Side-chain chemistry of a minibinder against an IgGFc-binding protein N-terminal domain-containing protein

The target site mixes aromatic and aliphatic side chains with charged groups and exposed backbone. A binder must cover the nonpolar surface without stripping water from polar groups that it cannot partner. The target is an IgGFc-binding protein N-terminal domain-containing protein, possibly a single domain of it, and the binder is a 67-residue minibinder. All structures and binding effects described here are computed, and none is measured.

Target sequence: MLVLAASVNAAEPEPFSRLNTVEVKSVFPEFKIRVHYDPAVSTVRNQPHVGKDSGIPIVDVLDTRIDRTSRDRFTITYTDGLSADPGFLISPVGTDMIVGDIWGLELFVPGNGAVYVTGHTNNHYNQRKTFVLKNGKLVEIRQPFYYVGLDSKAKQDITIFSDKSEKEPVASIPSGAQLTVLLNEGEHYLIKTPMGLVGWARFVDHGQGAELIEGLYYRGD

Starting binder: MVRFRVDDDLTLDLYRLADRRYQLDLRYEDEGNRPEARWTFDADPRSLAIVADSLAFILGVDPEEIR

Predicted complex (target, then binder):
């Protein structure tokens, strides 16, 4: 009888759910750094050293073909930075040329021509971003919105509206009531009530968001 | 059309309008109403698969293909 261990990415959709994971050490114990990869196109290195000119601790995490249809290979390097700024540097194998500089805690490299990142980015919500190879450099795909996915509580009364014009209210969420922040687009947040009503709220800045919703704003360093 | 179910009766529907032009509609599934929100954006020729993977990644759900 074959007993299969559950994938660490079982909650992620395909193809991300089937990726292997390498855990990378950070000097900050609160950072759970992970790189998710397809072993058919990636070779794990996980080798710590010190940046030649910078003196900063770095980890060569893996070599990969970001696009499995290309012969181009890249090294993905992790660094804590100087001030708890977790990020991934991407360089063509055998060079020091940086062609990608991606902040985040978890990186997904499935081999489809794109690189995906999630985790803390000095915000109170969990942003997910996609980068694609374009002319040998990783370029962020313009997204219609950012994912938030925050289950939390209102700290003050919040009115949500049928659209971003704020003309027709859908619901009033009292202080202390549960809510889910689904998406963020600019200053607008799509919010769901426990009853399943969905509407938009506008927060003019991160300070207002922090005053209205528990945990919406990550503190920057 | 590709559909992402983000709640029991709430979907994000991805349409390709033209070679490089896409539309995403947020709507309650069983209503003939206007979408609750709509986005239109451009992507390069390889981007349908990457756009769908990116949305799946963003949303944490597998897509459905709708006829």
């Amino acid at each position: 009888m074959l007993v299969l261990a559950a994938s660490v990415n079982a909650a992620e959709p395909e193809p991300f759910s089937r990726l292997n994971t390498v855990e990378v050490k950070s000097v900050f114990p609160e950072f759970k750094i992970r790189v998710h990869y397809d072993p058919a196109v990636s070779t794990v290195r996980n080798q710590p050293h010190v940046g030649k000119d910078s003196g900063i601790p770095i980890v060569d995490v893996l070599d990969t073909r970001i696009d499995r249809t290309s012969r181009d290979r890249f090294t993905i390097t992790y660094t804590d930075g100087l001030s708890a700024d977790p990020g991934f540097l991407i360089s063509p194998v055998g060079t020091d040329m940086i062609v990608g500089d991606i902040w985040g805690l978890e990186l997904f490299v499935p081999g489809n021509g794109a690189v995906y990142v999630t985790g803390h980015t000095n915000n109170h919500y969990n942003q997910r971003k996609t980068f694609v190879l374009k002319n040998g450099k990783l370029v962020e795909i313009r997204q219609p919105f950012y994912y938030v996915g925050l289950d939390s509580k209102a700290k003050q009364d919040i009115t949500i509206f049928s659209d971003k014009s704020e003309k027709e209210p859908v619901a009033s969420i009292p202080s202390g009531a549960q809510l889910t922040v689904l998406l963020n687009e600019g200053e607008h947040y799509l919010i769901k009530t426990p009853m399943g009503l969905v509407g938009w709220a506008r927060f003019v800045d991160h300070g207002q968001g922090a005053e209205l919703i528990e945990g919406l704003y990550y503190r920057g360093d | 059309m590709v559909r992402f179910r983000v709640d029991d009766d709430l979907t994000l529907d991805l349409y390709r309008l033209a070679d490089r032009r896409y539309q995403l509609d947020l709507r309650y599934e069983d209503e003939g109403n206007r979408p609750e929100a709509r986005w239109t954006f451009d992507a390069d020729p390889r981007s349908l698969a990457i756009v769908a993977d990116s949305l799946a990644f963003i949303l944490g759900v597998d897509p459905e293909e709708i006829r």

Each candidate is made from, and compared with, the template, meaning the best design so far. Mutated positions always belong to the binder.

The first candidate combines D to Y at position 53 with F to Q at position 57, both in the helix. D53 hydrogen-bonds to target N112, while F57 nestles among target F16, F108, Y116, V117 and R128. In the prediction, the pair appears to impair binding severely. No reliable placement of the binder emerges. Loss of the enclosed phenyl ring is a plausible cause, but the two effects cannot be separated.

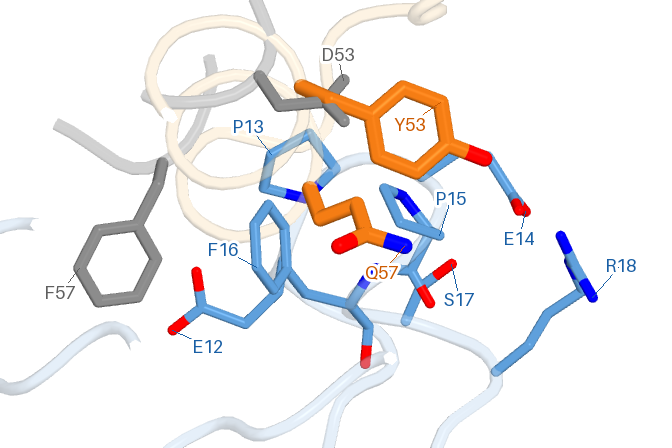
D to Y at position 53 and F to Q at position 57, overlaid on the template pose near target E12 to R18, with old side chains gray, new ones orange and target residues blue. Each close-up shows one of several predicted models, with close polar atoms joined by dashes; the discussion ignores those that don't recur across predictions.

The next candidate changes only F to Y at position 57, the residue held in that largely aromatic pocket. Where this mutation is made, predicted affinity falls steeply. The binding geometry becomes uncertain. Tyrosine adds just a hydroxyl, which suggests that the pocket lacks either room or a hydrogen-bond partner for it.

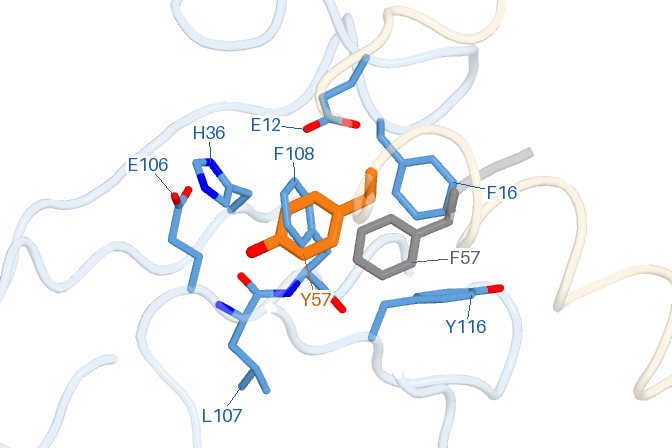
F to Y at position 57, overlaid on the template pose near target F16, F108 and Y116.

V to Y at position 61 replaces a loop residue that only grazes target P13. This variant is predicted to engage the target less strongly than the template does. It yields no dependable complex, so contacts cannot explain the loss, although the larger ring may be hard to accommodate.

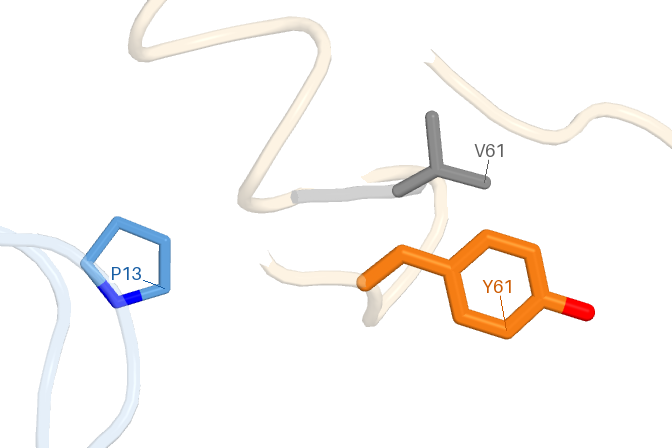
V to Y at position 61, beside target P13.

Another candidate pairs D to N at position 7 with V to I at position 61. D7, on the first strand, forms a salt bridge with target K192, and V61 lies at the edge of target P13. With both in place, the modelled binder appears to underperform the template by a wide margin. Its position on the target is unresolved. Removing the charge facing K192 could be responsible, but the isoleucine may also contribute.

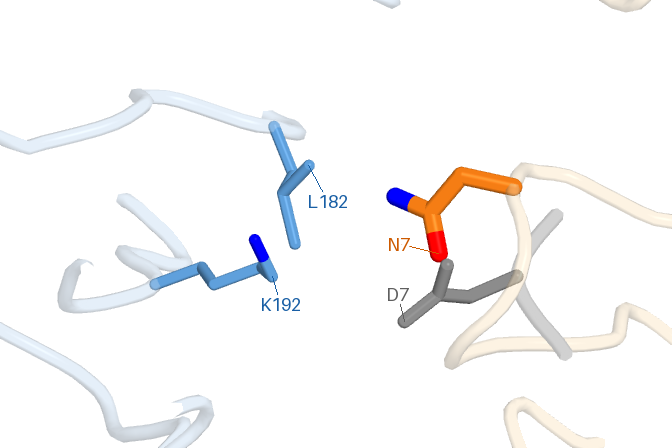
D to N at position 7, near target L182 and K192.

D to G at position 7 and F to L at position 57 alter both the partner of target K192 and the occupant of the aromatic pocket. The computed affinity of this variant, set against the template, comes out far behind. No trustworthy arrangement is found. Glycine gives up the charge and tends to destabilize strands, while leucine lacks a flat aromatic face, and either could account for the result.

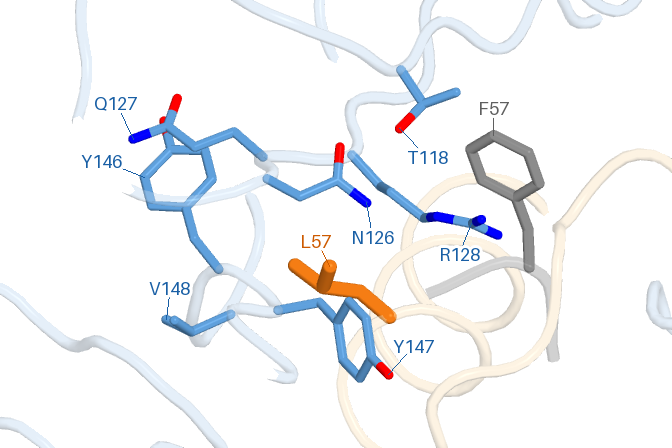
F to L at position 57, overlaid on the template pose near target T118, R128, Y146 and Y147.

A to Y at position 56 enlarges a helix residue whose methyl group rests against target P13. The mutation appears to weaken predicted binding greatly. The new contacts cannot be assigned with confidence. A reasonable inference is that the helix passes too close to the target here to admit a tyrosine.

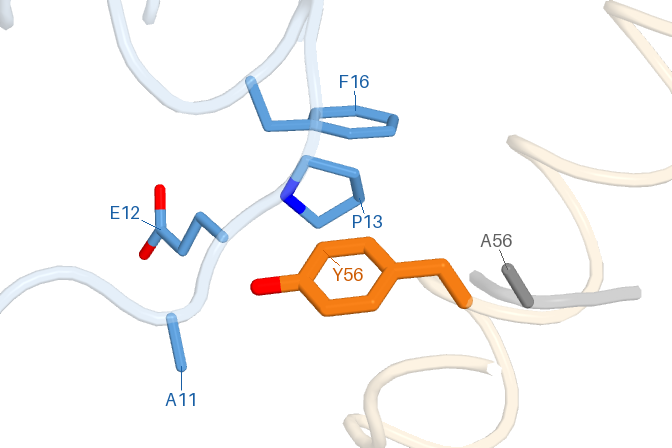
A to Y at position 56, near target A11, E12, P13 and F16.

I to E at position 50 puts a charge on a helix residue that touches target V132. Where this mutation is made, predicted affinity climbs sharply, and the candidate becomes the template. E50 has no persistent target contact. Binder L26 also loses contact with target L190, and binder S54 loses its hydrogen bond and packing with target T130. These changes do not explain the gain, though glutamate may suit a partly exposed helical position better than isoleucine.

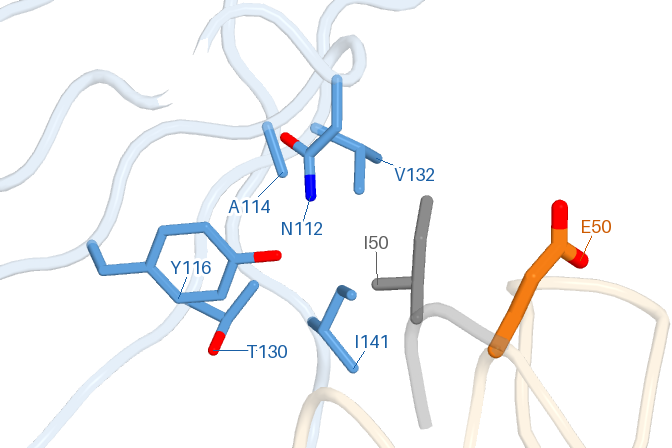
I to E at position 50, near target Y116, T130, V132 and I141.

On the E50 template, W to Y at position 39 accompanies I to T at position 58. W39, on the fourth strand, lies against target P144, F145, L183 and W200 in the starting design and hydrogen-bonds to target E185. I58 touches target Q143. The variant is predicted to engage the target far less strongly than the template does. No well-defined complex results. Tyrosine probably cannot reproduce both the breadth of the indole and its hydrogen bond, although threonine, a poor helix former, may share the blame.

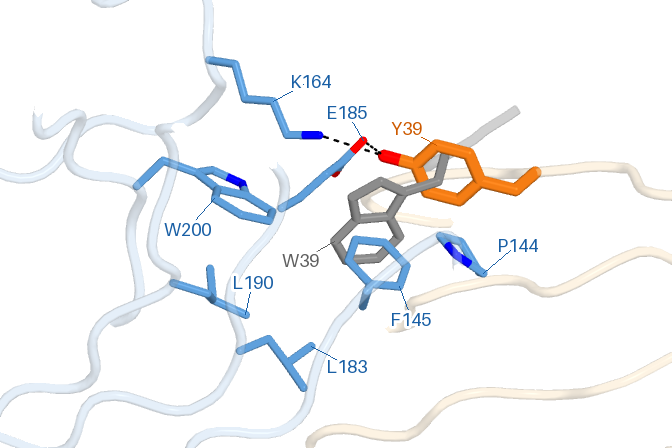
W to Y at position 39, among target P144, F145, L183, E185 and W200.

I to N at position 58 changes the helix residue beside target Q143 on its own. With this mutation in place, the modelled binder appears to outbind the template by a large margin, and N58 is carried forward with E50. The asparagine hydrogen-bonds to target Q143 and to the backbone of target F145 and Y147, and it touches target Y146. Binder S54 now meets target I141 and hydrogen-bonds to Q143, and binder L55 reaches F145, while binder A56 and D62 release target P13 and E14. An amide can both donate and accept hydrogen bonds, so it likely satisfies polar groups on the target loop that isoleucine cannot.

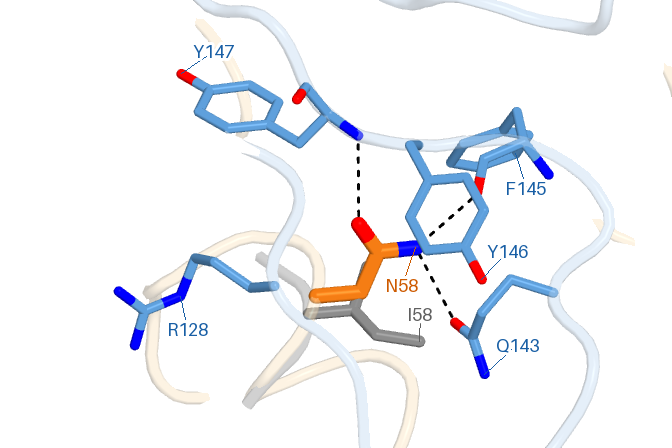
I to N at position 58, near target Q143, F145, Y146 and Y147.

L to N at position 12 and L to V at position 55 change leucines on the second strand and the helix, both of which lean on target F145. The predicted affinity of this variant, set against the template, comes out far behind. N12 still touches F145, but V55 makes no lasting contact. The binder shifts, separating its L10 from target K192 and its S54 from target I141, and breaking the hydrogen bond from N58 to target Q143. Thinner nonpolar cover around F145 is a likely cause, with neither mutation isolated.

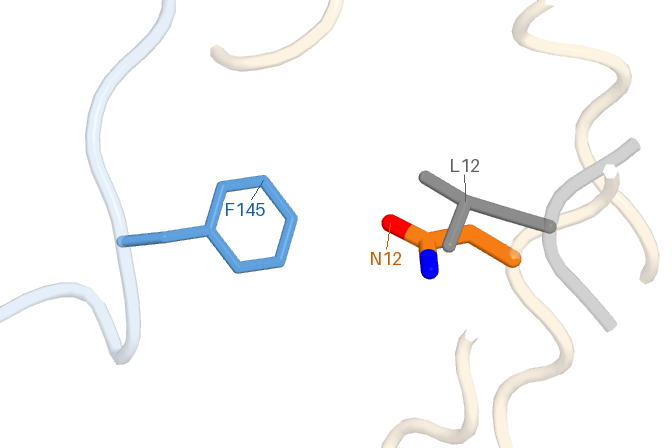
L to N at position 12, beside target F145.

D to E at position 9 comes with L to Q at position 55. D9, in a loop, forms a salt bridge with target K192, and L55 contacts target F145. Together the mutations appear to impair predicted binding. E9 keeps the salt bridge, Q55 trades the F145 contact for a hydrogen bond to target Q143, and the binder moves. Both replacements of L55 are consistent with a preference for leucine beside F145, though each has a companion mutation.

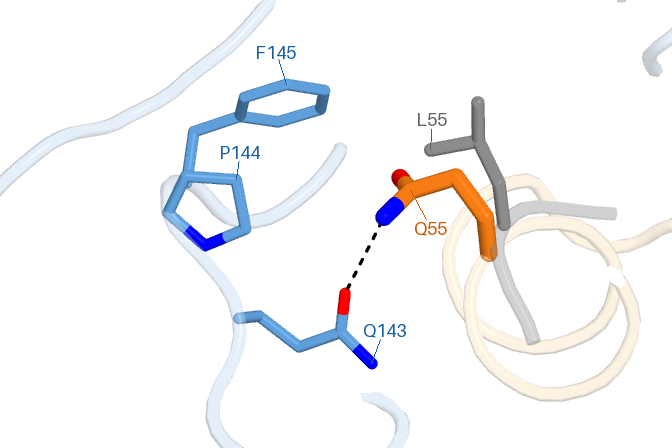
L to Q at position 55, near target Q143, P144 and F145.

A to D at position 37 alters a fourth-strand residue in only light contact with target L190 and W200. Where this mutation is made, computed affinity drops markedly. D37 forms a salt bridge with target K164 but also sits near the like charge of target E185. The binder is displaced: its P35 replaces E36 against target V198, and its D9 and L10 lose target K192. Repulsion and the cost of desolvating a carboxylate beside nonpolar residues probably outweigh the new ion pair.

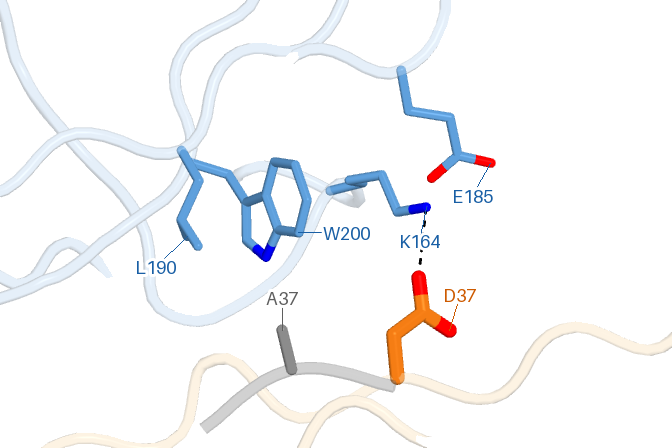
A to D at position 37, near target K164, E185, L190 and W200.

E to D at position 36 is combined with D to N at position 53. E36 lies against target V198, while D53 has no stable target contact in this template. The variant is expected to engage the target much less strongly than the template does. D36 merely brushes target S162, N53 skims target N112 and Y116, and the binder shifts, with L10 leaving target K192. Shorter reach at position 36 or lost charge at position 53 may matter, conservative as both mutations look.

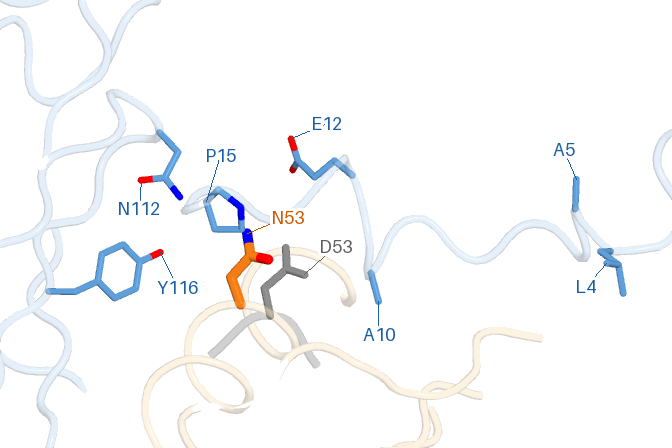
D to N at position 53, near target E12, P15, N112 and Y116.

D to P at position 42 affects a fourth-strand residue with no sustained target contact. With proline in place, the modelled binder appears to roughly match the template, which is retained. P42 likewise makes no regular contact, which probably explains why so different a side chain is tolerated.

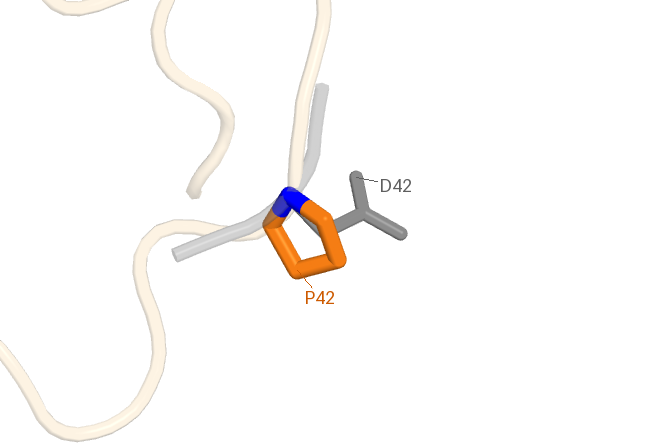
D to P at position 42, with no target residue close enough to be drawn.

Y to H at position 28 is paired with P to F at position 35. Y28, on the third strand, contacts target G196 and V198 and hydrogen-bonds to the G196 backbone, whereas P35 has no steady partner. The predicted affinity of this variant, set against the template, comes out ahead, and both mutations are carried forward. F35 settles against target L190, V198 and W200, and H28 against target K192 and V198. As the binder repositions, its V6 reaches target Y147 and its D30 forms a salt bridge with K192, while its D7 loses that bridge, L10 leaves K192 and E36 leaves V198. Covering the nonpolar patch with a phenyl ring is an attractive explanation, but the credit belongs to the pair.

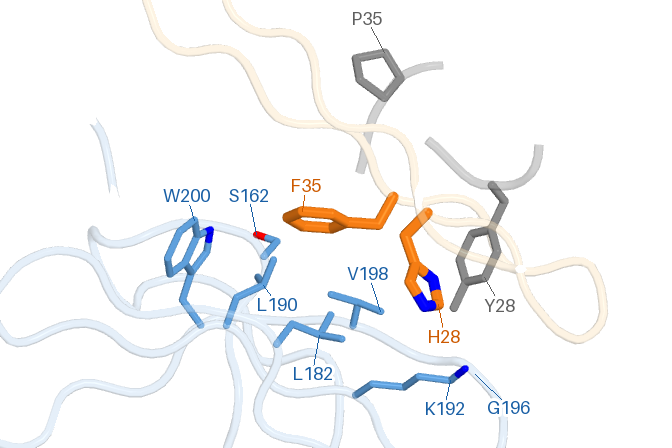
Y to H at position 28 and P to F at position 35, near target L190, K192, G196, V198 and W200.

D to S at position 30 removes the carboxylate that now pairs with target K192 and lies beside target G196. The mutation appears to have essentially no effect on predicted binding, and the template keeps D30. S30 makes only glancing contact with target M195 and G196. The salt bridge thus seems dispensable, perhaps because binder D9 also pairs with K192.

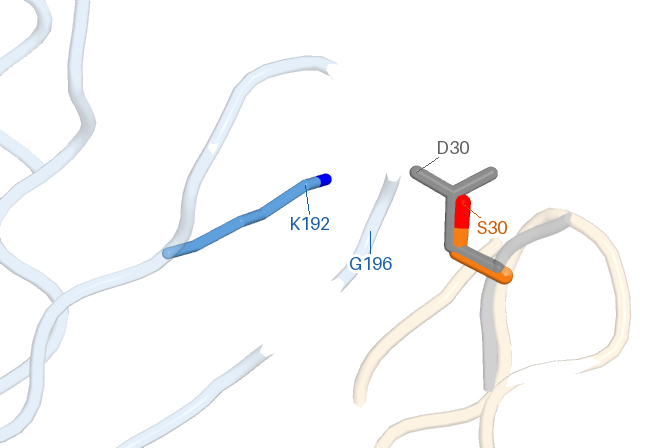
D to S at position 30, near target K192 and G196.

The best design overall carries Y to H at position 28, P to F at position 35, I to E at position 50 and I to N at position 58. It is predicted to bind far better than the starting design, and its interface is modelled with confidence.

Final binder: MVRFRVDDDLTLDLYRLADRRYQLDLRHEDEGNRFEARWTFDADPRSLAEVADSLAFNLGVDPEEIR

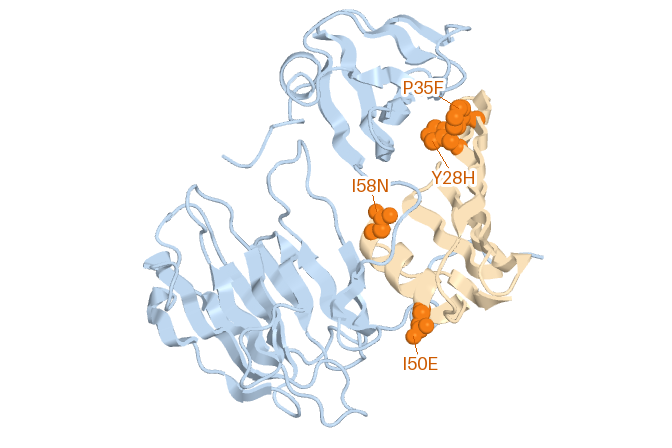
The whole final complex, with the target pale blue, the binder pale orange and side chains that differ from the start as orange spheres.

The predictions favor phenylalanine at binder position 57, in the pocket lined by target F16, F108 and Y116, and asparagine at position 58, hydrogen-bonded to the target loop from Q143 to Y147. They also favor glutamate over isoleucine at position 50, for reasons the contacts leave open. Paired mutations lend less direct support to tryptophan at position 39 near target W200 and E185, leucines at positions 12 and 55 around target F145, and binder H28 with F35 over target L190, V198 and W200. Every template keeps an acidic partner for target K192, although its position varies.

The predictions disfavor tyrosine at positions 56, 57 and 61, and aspartate at position 37 near target E185. On this surface, closely fitted nonpolar groups and hydrogen bonds to exposed backbone are expected to be worth more than an extra salt bridge.